# Minibinder design against a bacterial glycine cleavage T protein

The target is the bacterial glycine cleavage T protein (aminomethyl transferase).

Target sequence: MNVEWRDFLERAGAHWDSDSVIHFGQLDAESNAALRGDVCCDLSHLGLIAVHGPDAERFLQGQLTCDVRQVTPEHSLIGAHCNPKGRAVADFRLFQREDAYFLELPRTMVDPLLLRLCKYLLRAKAVLENASDALARIGVAGPNAASLLESAMGAVPATVNSVIAADNMIVIRLPGLQPRFELHGAARELGAIWNALARDLVPVGTESWRLLDILAGIPTIYPATMEAFVPQMINLQQLDGISFQKGCYTGQEIVARTHHLGKLKRRMYLARVDSATPPRPGDPLFSPQADASQSAGQLADACRHPNGGYAVLAVALIECAEQGELRLGDAGGPVLQLEPLPYEFDGAA

Starting binder: SLKDFFDLLKEFVDSGNYDLEEFQSKLEELYDNFDPDDFDSEEYFSYSKSFDFSFLDNDDDDDYNEDGAELYELFQIYILDIQLQKR

Folding the sequences together gives this model.
Amino acid sequence: MNVEWRDFLERAGAHWDSDSVIHFGQLDAESNAALRGDVCCDLSHLGLIAVHGPDAERFLQGQLTCDVRQVTPEHSLIGAHCNPKGRAVADFRLFQREDAYFLELPRTMVDPLLLRLCKYLLRAKAVLENASDALARIGVAGPNAASLLESAMGAVPATVNSVIAADNMIVIRLPGLQPRFELHGAARELGAIWNALARDLVPVGTESWRLLDILAGIPTIYPATMEAFVPQMINLQQLDGISFQKGCYTGQEIVARTHHLGKLKRRMYLARVDSATPPRPGDPLFSPQADASQSAGQLADACRHPNGGYAVLAVALIECAEQGELRLGDAGGPVLQLEPLPYEFDGAA
Amino acid sequence: SLKDFFDLLKEFVDSGNYDLEEFQSKLEELYDNFDPDDFDSEEYFSYSKSFDFSFLDNDDDDDYNEDGAELYELFQIYILDIQLQKR
Repeated sequence: MNVEWRDFLERAGAHWDSDSVIHFGQLDAESNAALRGDVCCDLSHLGLIAVHGPDAERFLQGQLTCDVRQVTPEHSLIGAHCNPKGRAVADFRLFQREDAYFLELPRTMVDPLLLRLCKYLLRAKAVLENASDALARIGVAGPNAASLLESAMGAVPATVNSVIAADNMIVIRLPGLQPRFELHGAARELGAIWNALARDLVPVGTESWRLLDILAGIPTIYPATMEAFVPQMINLQQLDGISFQKGCYTGQEIVARTHHLGKLKRRMYLARVDSATPPRPGDPLFSPQADASQSAGQLADACRHPNGGYAVLAVALIECAEQGELRLGDAGGPVLQLEPLPYEFDGAA
Repeated sequence: SLKDFFDLLKEFVDSGNYDLEEFQSKLEELYDNFDPDDFDSEEYFSYSKSFDFSFLDNDDDDDYNEDGAELYELFQIYILDIQLQKR
């Protein structure tokens, strides 16, 4: 973590678990504030890969599921990098700043993804580097987040994925039931915005922010789920994260066949589960409707819910999820209670 | 030609030859003699759609054929660089 930013967070009352801010006082109260009110969060649990050089755009266009040409200083996208079998190694938010592209993903995935991408630099005039500590990152969310940021900075992005530059920072609008934003910049500028809004925003820990991501139906790949899913299994097509109108990219043969053949058997679902132990990405799912030789699915993500139990994103057989039941772990495990995602598969235009 | 790249891949797959150094050496020969301006993504997709990718799979154990995945990754490294170099 940037030392100046860590010092700022210490003065703001952060409580740490290793390099992550777990809370600023009490986790459940913070998560309730995130669901109902206006909050700010340190996003240092996320890291950055920077890609720059005269071939940066063309290089990324050959590596990613999204159309990199649509990523501009004013527009960001979600995307993925796939292995040769069309399984996502990682997914991320891709944005542009100062003539460089940035892939934003969990810090634990930065080095694995960086090593994979570097294999493809045969003759490309592009440079890839871990830029996680080059910028600080904060989240701002809530019913008044847009008006509060506009008052402090002059403007905010109007639509999901839009980006603006202000005061040597960038602001990205994220999906969510409430207005939700991500700010990237130097520690001093972000600290000034944080302090200017401190009376209006409740500081919350990383788990509260992950809860907002899960409820927004945003997939995240962690080490335990690397290469576990084709991009359609984690709903990336519903998030504008897959282009079917571009040239070649890694793993495209399988991703394209899944789309054209209409043979997707697994989908990501939002659910609640009342588990005695914390569920984790990669945890298996059971269904009475699944064949004994066939996995019913696994969790993509999980987070404590302040009203009890956990919110999870579950990648599971469509038949089991929609016409049967899903249980965490095994036949004796707790039942997943499905909840609607904030986006639709039919009529997603 | 892009056909030559797919023929080379088929040769190694059909013979069960997963020698990455040998494959890479032959890929480099094709790559060095290919004019990037001749790359056509629709032609590539045509060959790709008809190609048998079952060598990436094994019975019920996806970890079984890591060599197939590595072979195909080398293939993609060279193809994607050709696409990148096209003006």

All structures and outcomes here were computed, and none has been tested experimentally.

## 1. Glu73→Phe and Leu80→Phe

Predicted binding was much weaker with Glu73→Phe and Leu80→Phe. In the starting design, Glu73 formed salt bridges with the target's Arg116 and Lys119, while Leu80, on the same fourth helix, sat against target Gly62, Tyr120 and the Cys248–Thr250 loop. The candidate could not be placed reliably, so lost charge pairing and crowding are only possible explanations.

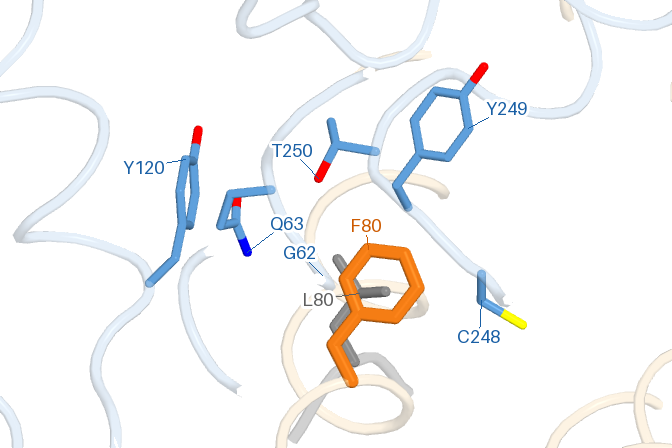
Leu80→Phe near target Gly62, Tyr120 and Cys248–Thr250, with the old side chain gray, the new one orange and the target blue. The close-ups each come from a single predicted structure, whose polar contacts are dashed; a bond that most other predictions lack is treated as absent in the text.

## 2. Ile77→Lys and Gln85→Tyr

Ile77→Lys with Gln85→Tyr weakened predicted binding sharply. Ile77 had rested on the target's Lys119, Tyr120 and Leu122. Lysine reached the Lys119 backbone, but brought positive charge to a greasy patch beside another lysine, a plausible cost. Tyr85 added hydrogen bonds to target Asp55, Arg123 and Ala124, yet the starting design remained the incumbent.

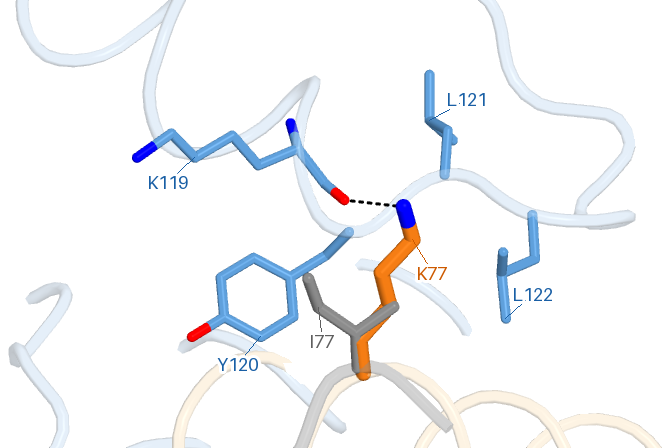
Ile77→Lys beside target Lys119, Tyr120 and Leu122.

## 3. Leu84→Val and Lys86→Ser

Leu84→Val and Lys86→Ser gave stronger predicted binding and became the incumbent. Near the end of the fourth helix, valine kept leucine's contacts with target Asp55, Arg58 and Ala124 but no longer touched Phe59. Ser86 hydrogen-bonded to target Arg58, where lysine had made no lasting contact. The binder's Asp81 also reached the target's Ala124 backbone, suggesting that the smaller valine let the helix seat better.

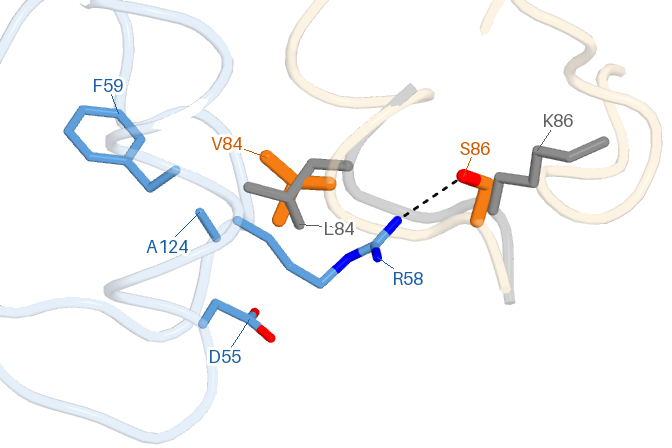
Leu84→Val and Lys86→Ser with target Asp55, Arg58, Phe59 and Ala124.

## 4. Asp19→Asn and Ser86→Lys

Predicted binding was essentially unchanged by Asp19→Asn and Ser86→Lys, and the incumbent stayed. Binder position 19 was off the interface either way. Lys86 kept the backbone hydrogen bond to target Arg58 but lost serine's side-chain bond, which hints that Val84 supplied most of the previous gain.

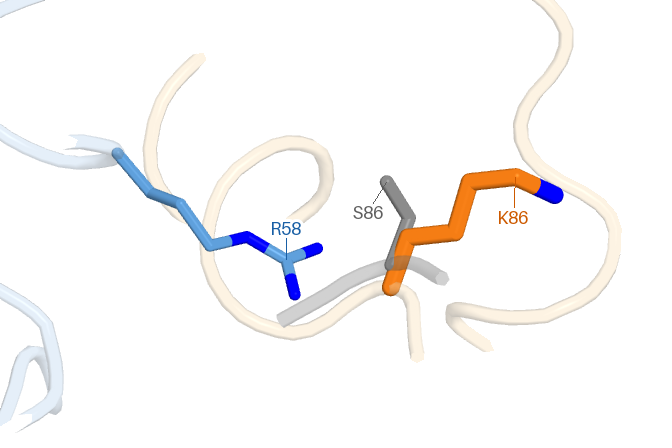
Ser86→Lys next to target Arg58.

## 5. Val84→Leu and Gln85→Phe

The pair Val84→Leu and Gln85→Phe was predicted to bind more weakly. Leucine regained target Phe59 but left Ala124, and Phe85 lay against target Arg123 and Ala124, which glutamine had only brushed. The binder's Asp81 lost its bond to the target's Ala124 backbone and took over a salt bridge to Arg123 from binder Asp32. Extra bulk at either position may have unseated the helix end.

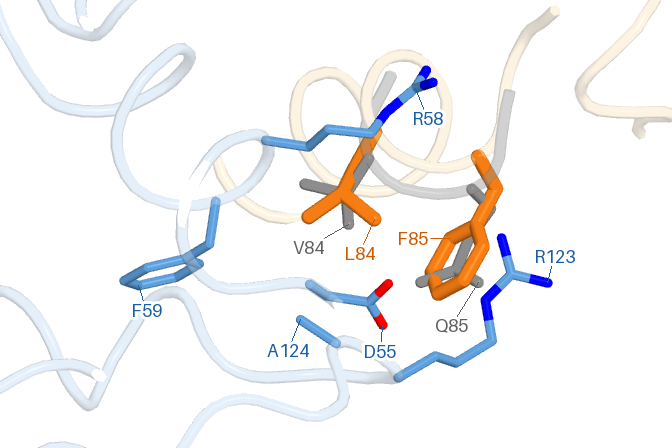
Val84→Leu and Gln85→Phe among target Arg58, Phe59, Arg123 and Ala124.

## 6. Ala69→Gln and Gln83→Met

With Ala69→Gln and Gln83→Met, predicted binding weakened. Methionine still packed against target Cys248 but could not replace glutamine's hydrogen bond to that residue's backbone, the likelier cause. Gln69 reached target Lys85, whereas alanine had only grazed Pro84.

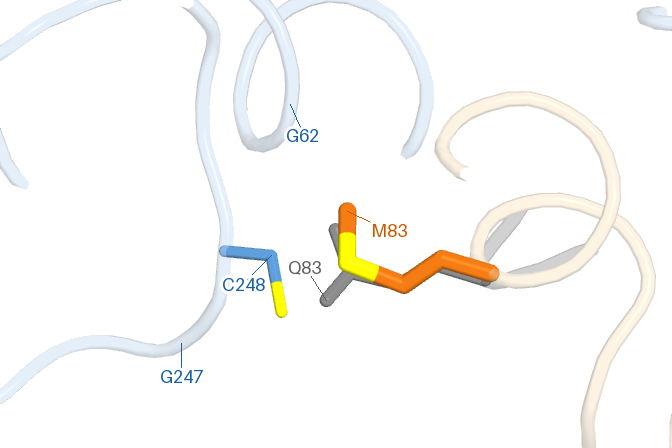
Gln83→Met near target Gly62, Gly247 and Cys248.

## 7. Leu56→Gln and Tyr72→Arg

Leu56→Gln with Tyr72→Arg left predicted binding about level and was not kept. Tyr72 had packed against target Pro84 and hydrogen-bonded to Glu253, while arginine merely skimmed Pro84. Gln56 gave up a faint loop contact. New interactions, including a salt bridge from binder Asp60 to target Arg266, may have offset the losses.

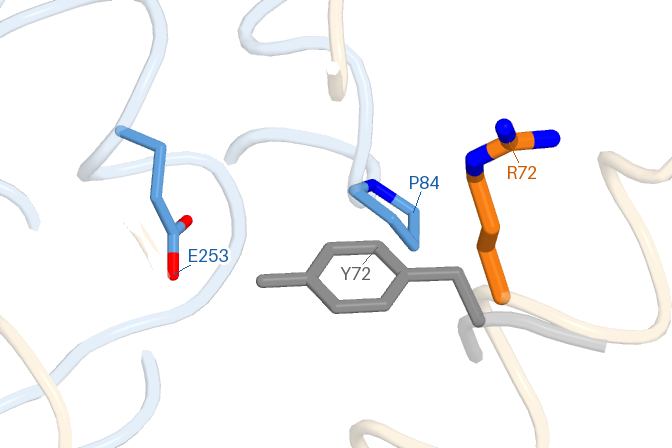
Tyr72→Arg with target Pro84 and Glu253.

## 8. Asp63→Glu and Ile77→Gln

Weaker predicted binding followed Asp63→Glu and Ile77→Gln. Glu63, in a loop, came only marginally into contact with target Lys85. Gln77 kept isoleucine's contact with target Tyr120 and added Lys119, so lost contacts do not explain the result. As with lysine earlier, a polar group may have suited this surface poorly.

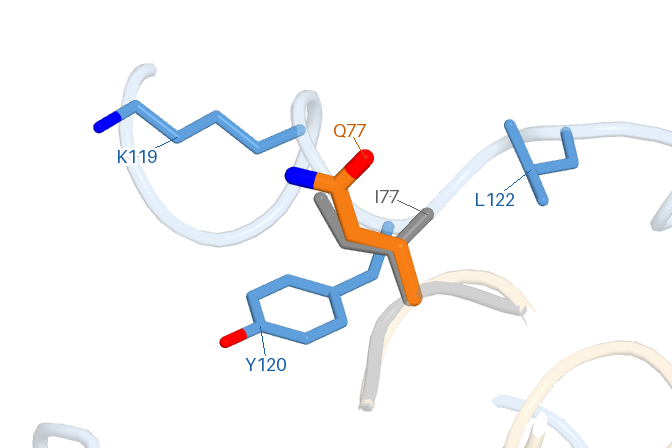
Ile77→Gln against target Lys119, Tyr120 and Leu122.

## 9. Tyr44→Phe and Gln85→Tyr

The candidate carrying Tyr44→Phe and Gln85→Tyr had weaker predicted binding. On the third helix, Phe44 still touched target Cys248 but lacked the hydroxyl that had bonded to Glu253. Tyr85 bonded to the backbone of target Arg123 and Ala124, while binder Ser86 lost its side-chain bond to Arg58. Either edit could have been responsible.

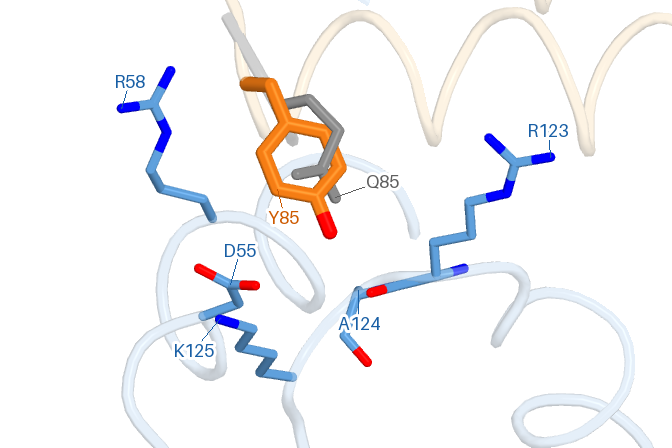
Gln85→Tyr near target Asp55, Arg58, Arg123 and Ala124.

## 10. Phe51→Asp and Leu80→Gly

Phe51→Asp and Leu80→Gly also bound more weakly in the prediction. Glycine vacated leucine's niche among target Gly62, Tyr120 and Cys248–Thr250, and probably loosened the helix as well. In the loop after the third helix, Asp51 lost phenylalanine's backbone hydrogen bond to target Arg257, although binder Asp57 picked up a salt bridge there.

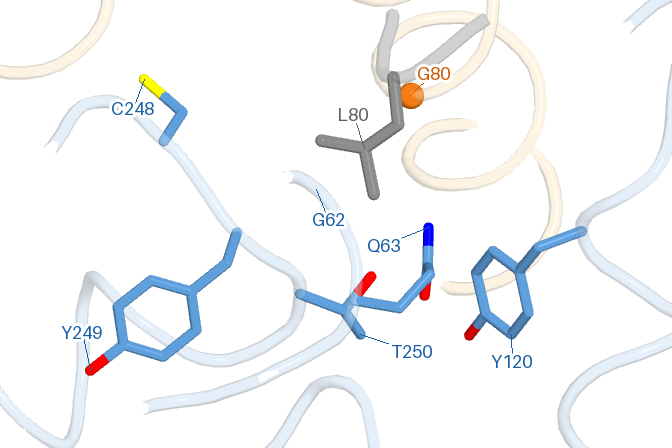
Leu80→Gly with target Gly62, Tyr120 and Cys248–Thr250.

## 11. Asn58→Glu and Gln76→Leu

Predicted binding grew stronger with Asn58→Glu and Gln76→Leu, making this the incumbent. Gln76, hydrogen-bonded to target Glu253 at the start, had by now only glancing contacts. Leucine packed against target Pro84 and Thr250, a sensible match for their nonpolar surfaces. In the binder's long loop, Glu58 formed a salt bridge with target Arg87, where asparagine had held nothing. Both edits could have contributed.

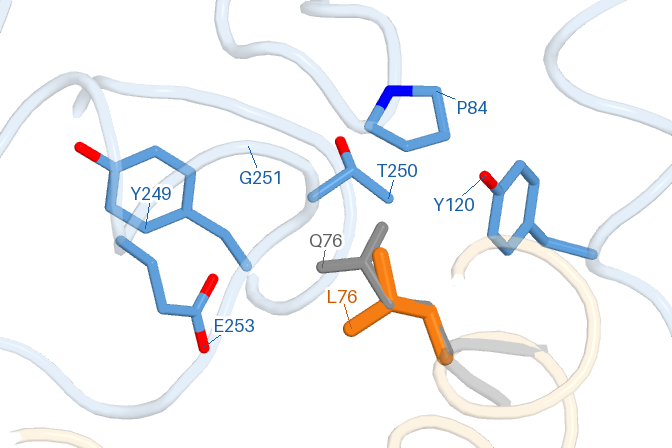
Gln76→Leu among target Pro84, Tyr120, Thr250 and Glu253.

## 12. Leu56→Ala and Leu76→Ala

Trimming two leucines, Leu56→Ala and Leu76→Ala, made predicted binding weaker. Ala76 could not reach target Pro84 or Thr250, and Ala56 kept only a trace of leucine's packing on target Lys85. Since position 56 had tolerated glutamine in an earlier incumbent, the gap at 76 seems the likelier cause.

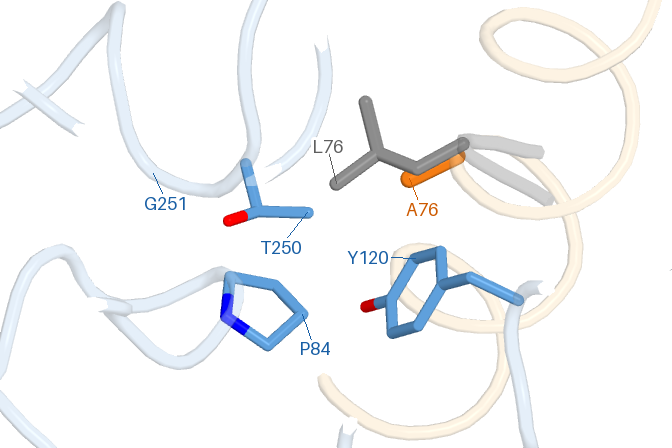
Leu76→Ala near target Pro84, Tyr120 and Thr250.

## 13. Asp67→Glu and Tyr72→Phe

Asp67→Glu together with Tyr72→Phe strengthened predicted binding, and both were carried forward. Binder position 67 made no steady contact before or after. Phe72 stayed on target Pro84 and packed against Glu253 instead of hydrogen-bonding to it, so the hydroxyl appeared dispensable. The binder's Glu58 and Tyr64 also engaged target Lys85, suggesting that the long loop had settled more favorably.

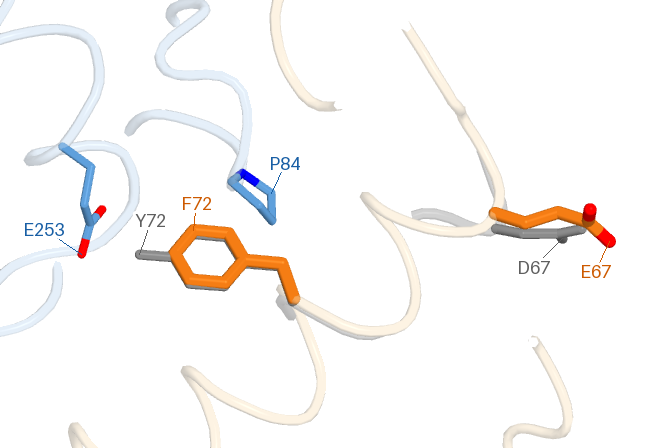
Tyr72→Phe and Asp67→Glu, shown with target Pro84 and Glu253.

## 14. Tyr44→Phe and Phe51→Leu

For Tyr44→Phe with Phe51→Leu, predicted binding was weaker. Phe44 again lost the hydrogen bond to target Glu253, and Leu51 lost the backbone bond to target Arg257. The binder's Glu58 also let go of target Arg87. Unlike the hydroxyl at 72, the one at 44 may have mattered, though it was never removed alone.

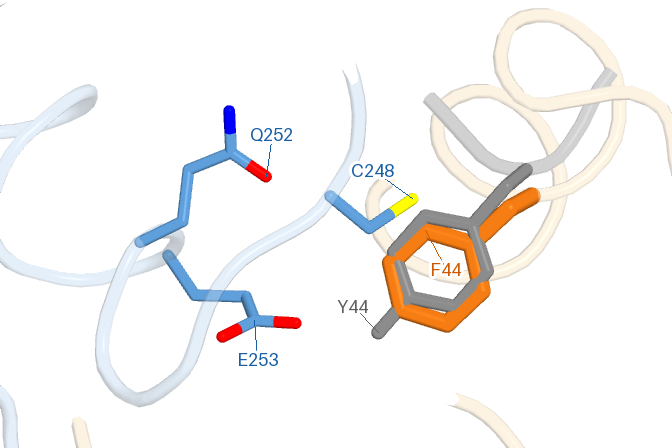
Tyr44→Phe beside target Cys248, Gln252 and Glu253.

## 15. Ser48→His and Ser86→Gln

Ser48→His and Ser86→Gln weakened predicted binding. On the third helix, histidine packed against target Glu253, but serine's backbone bond to Arg257 disappeared, as did binder Tyr44's bond to Glu253. Gln86 kept only the backbone bond to target Arg58. That same loss had been tolerated with lysine, so crowding by His48 is the more plausible cause.

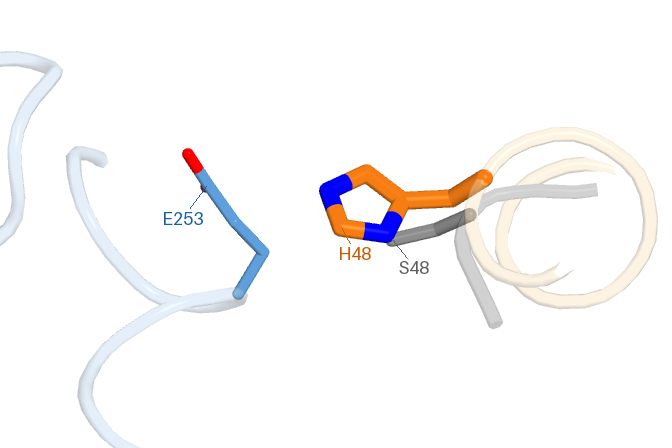
Ser48→His next to target Glu253.

## The final design

Candidate 13 was the best overall, with much stronger predicted binding than the start and a confidently modelled interface. It carried Asn58→Glu, Asp67→Glu, Tyr72→Phe, Gln76→Leu, Leu84→Val and Lys86→Ser.

Final binder: SLKDFFDLLKEFVDSGNYDLEEFQSKLEELYDNFDPDDFDSEEYFSYSKSFDFSFLDEDDDDDYNEEGAELFELFLIYILDIQVQSR

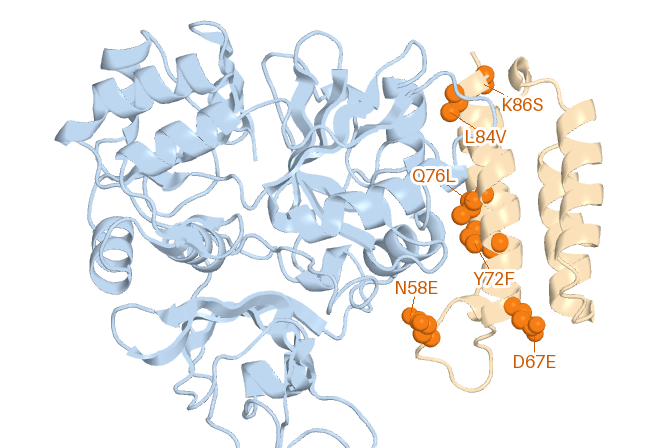
The final complex, with the target pale blue, the binder pale orange and the side chains that differ from the start as orange spheres.

## What this target wants

Because the edits came in pairs, single-position preferences are inferences. The predictions favor a helix with a nonpolar face: binder Phe72 and Leu76 on target Pro84, Ile77 on target Tyr120 and Leu122, Leu80 against the target's Cys248–Thr250 loop, and a compact Val84 beside target Arg58 and Ala124.

Around that face, they favor matched polar groups. Binder Glu73 pairs with target Lys119, Asp81 and Gln83 bond to target backbone, Tyr44 bonds to target Glu253, and acidic loop residues such as Glu58 meet target Lys85 and Arg87. Keeping binder Ser48 and Phe51 appears to preserve backbone bonds to target Arg257, while position 86 seems more forgiving.

The predictions argue against polar residues at binder position 77, glycine or phenylalanine at 80, alanine at 76, added bulk at 48, and removing the hydrogen-bonding groups at 44 or 83. Every candidate with an aromatic residue at 85 had weaker predicted binding despite new contacts there, so added contact alone was a poor guide.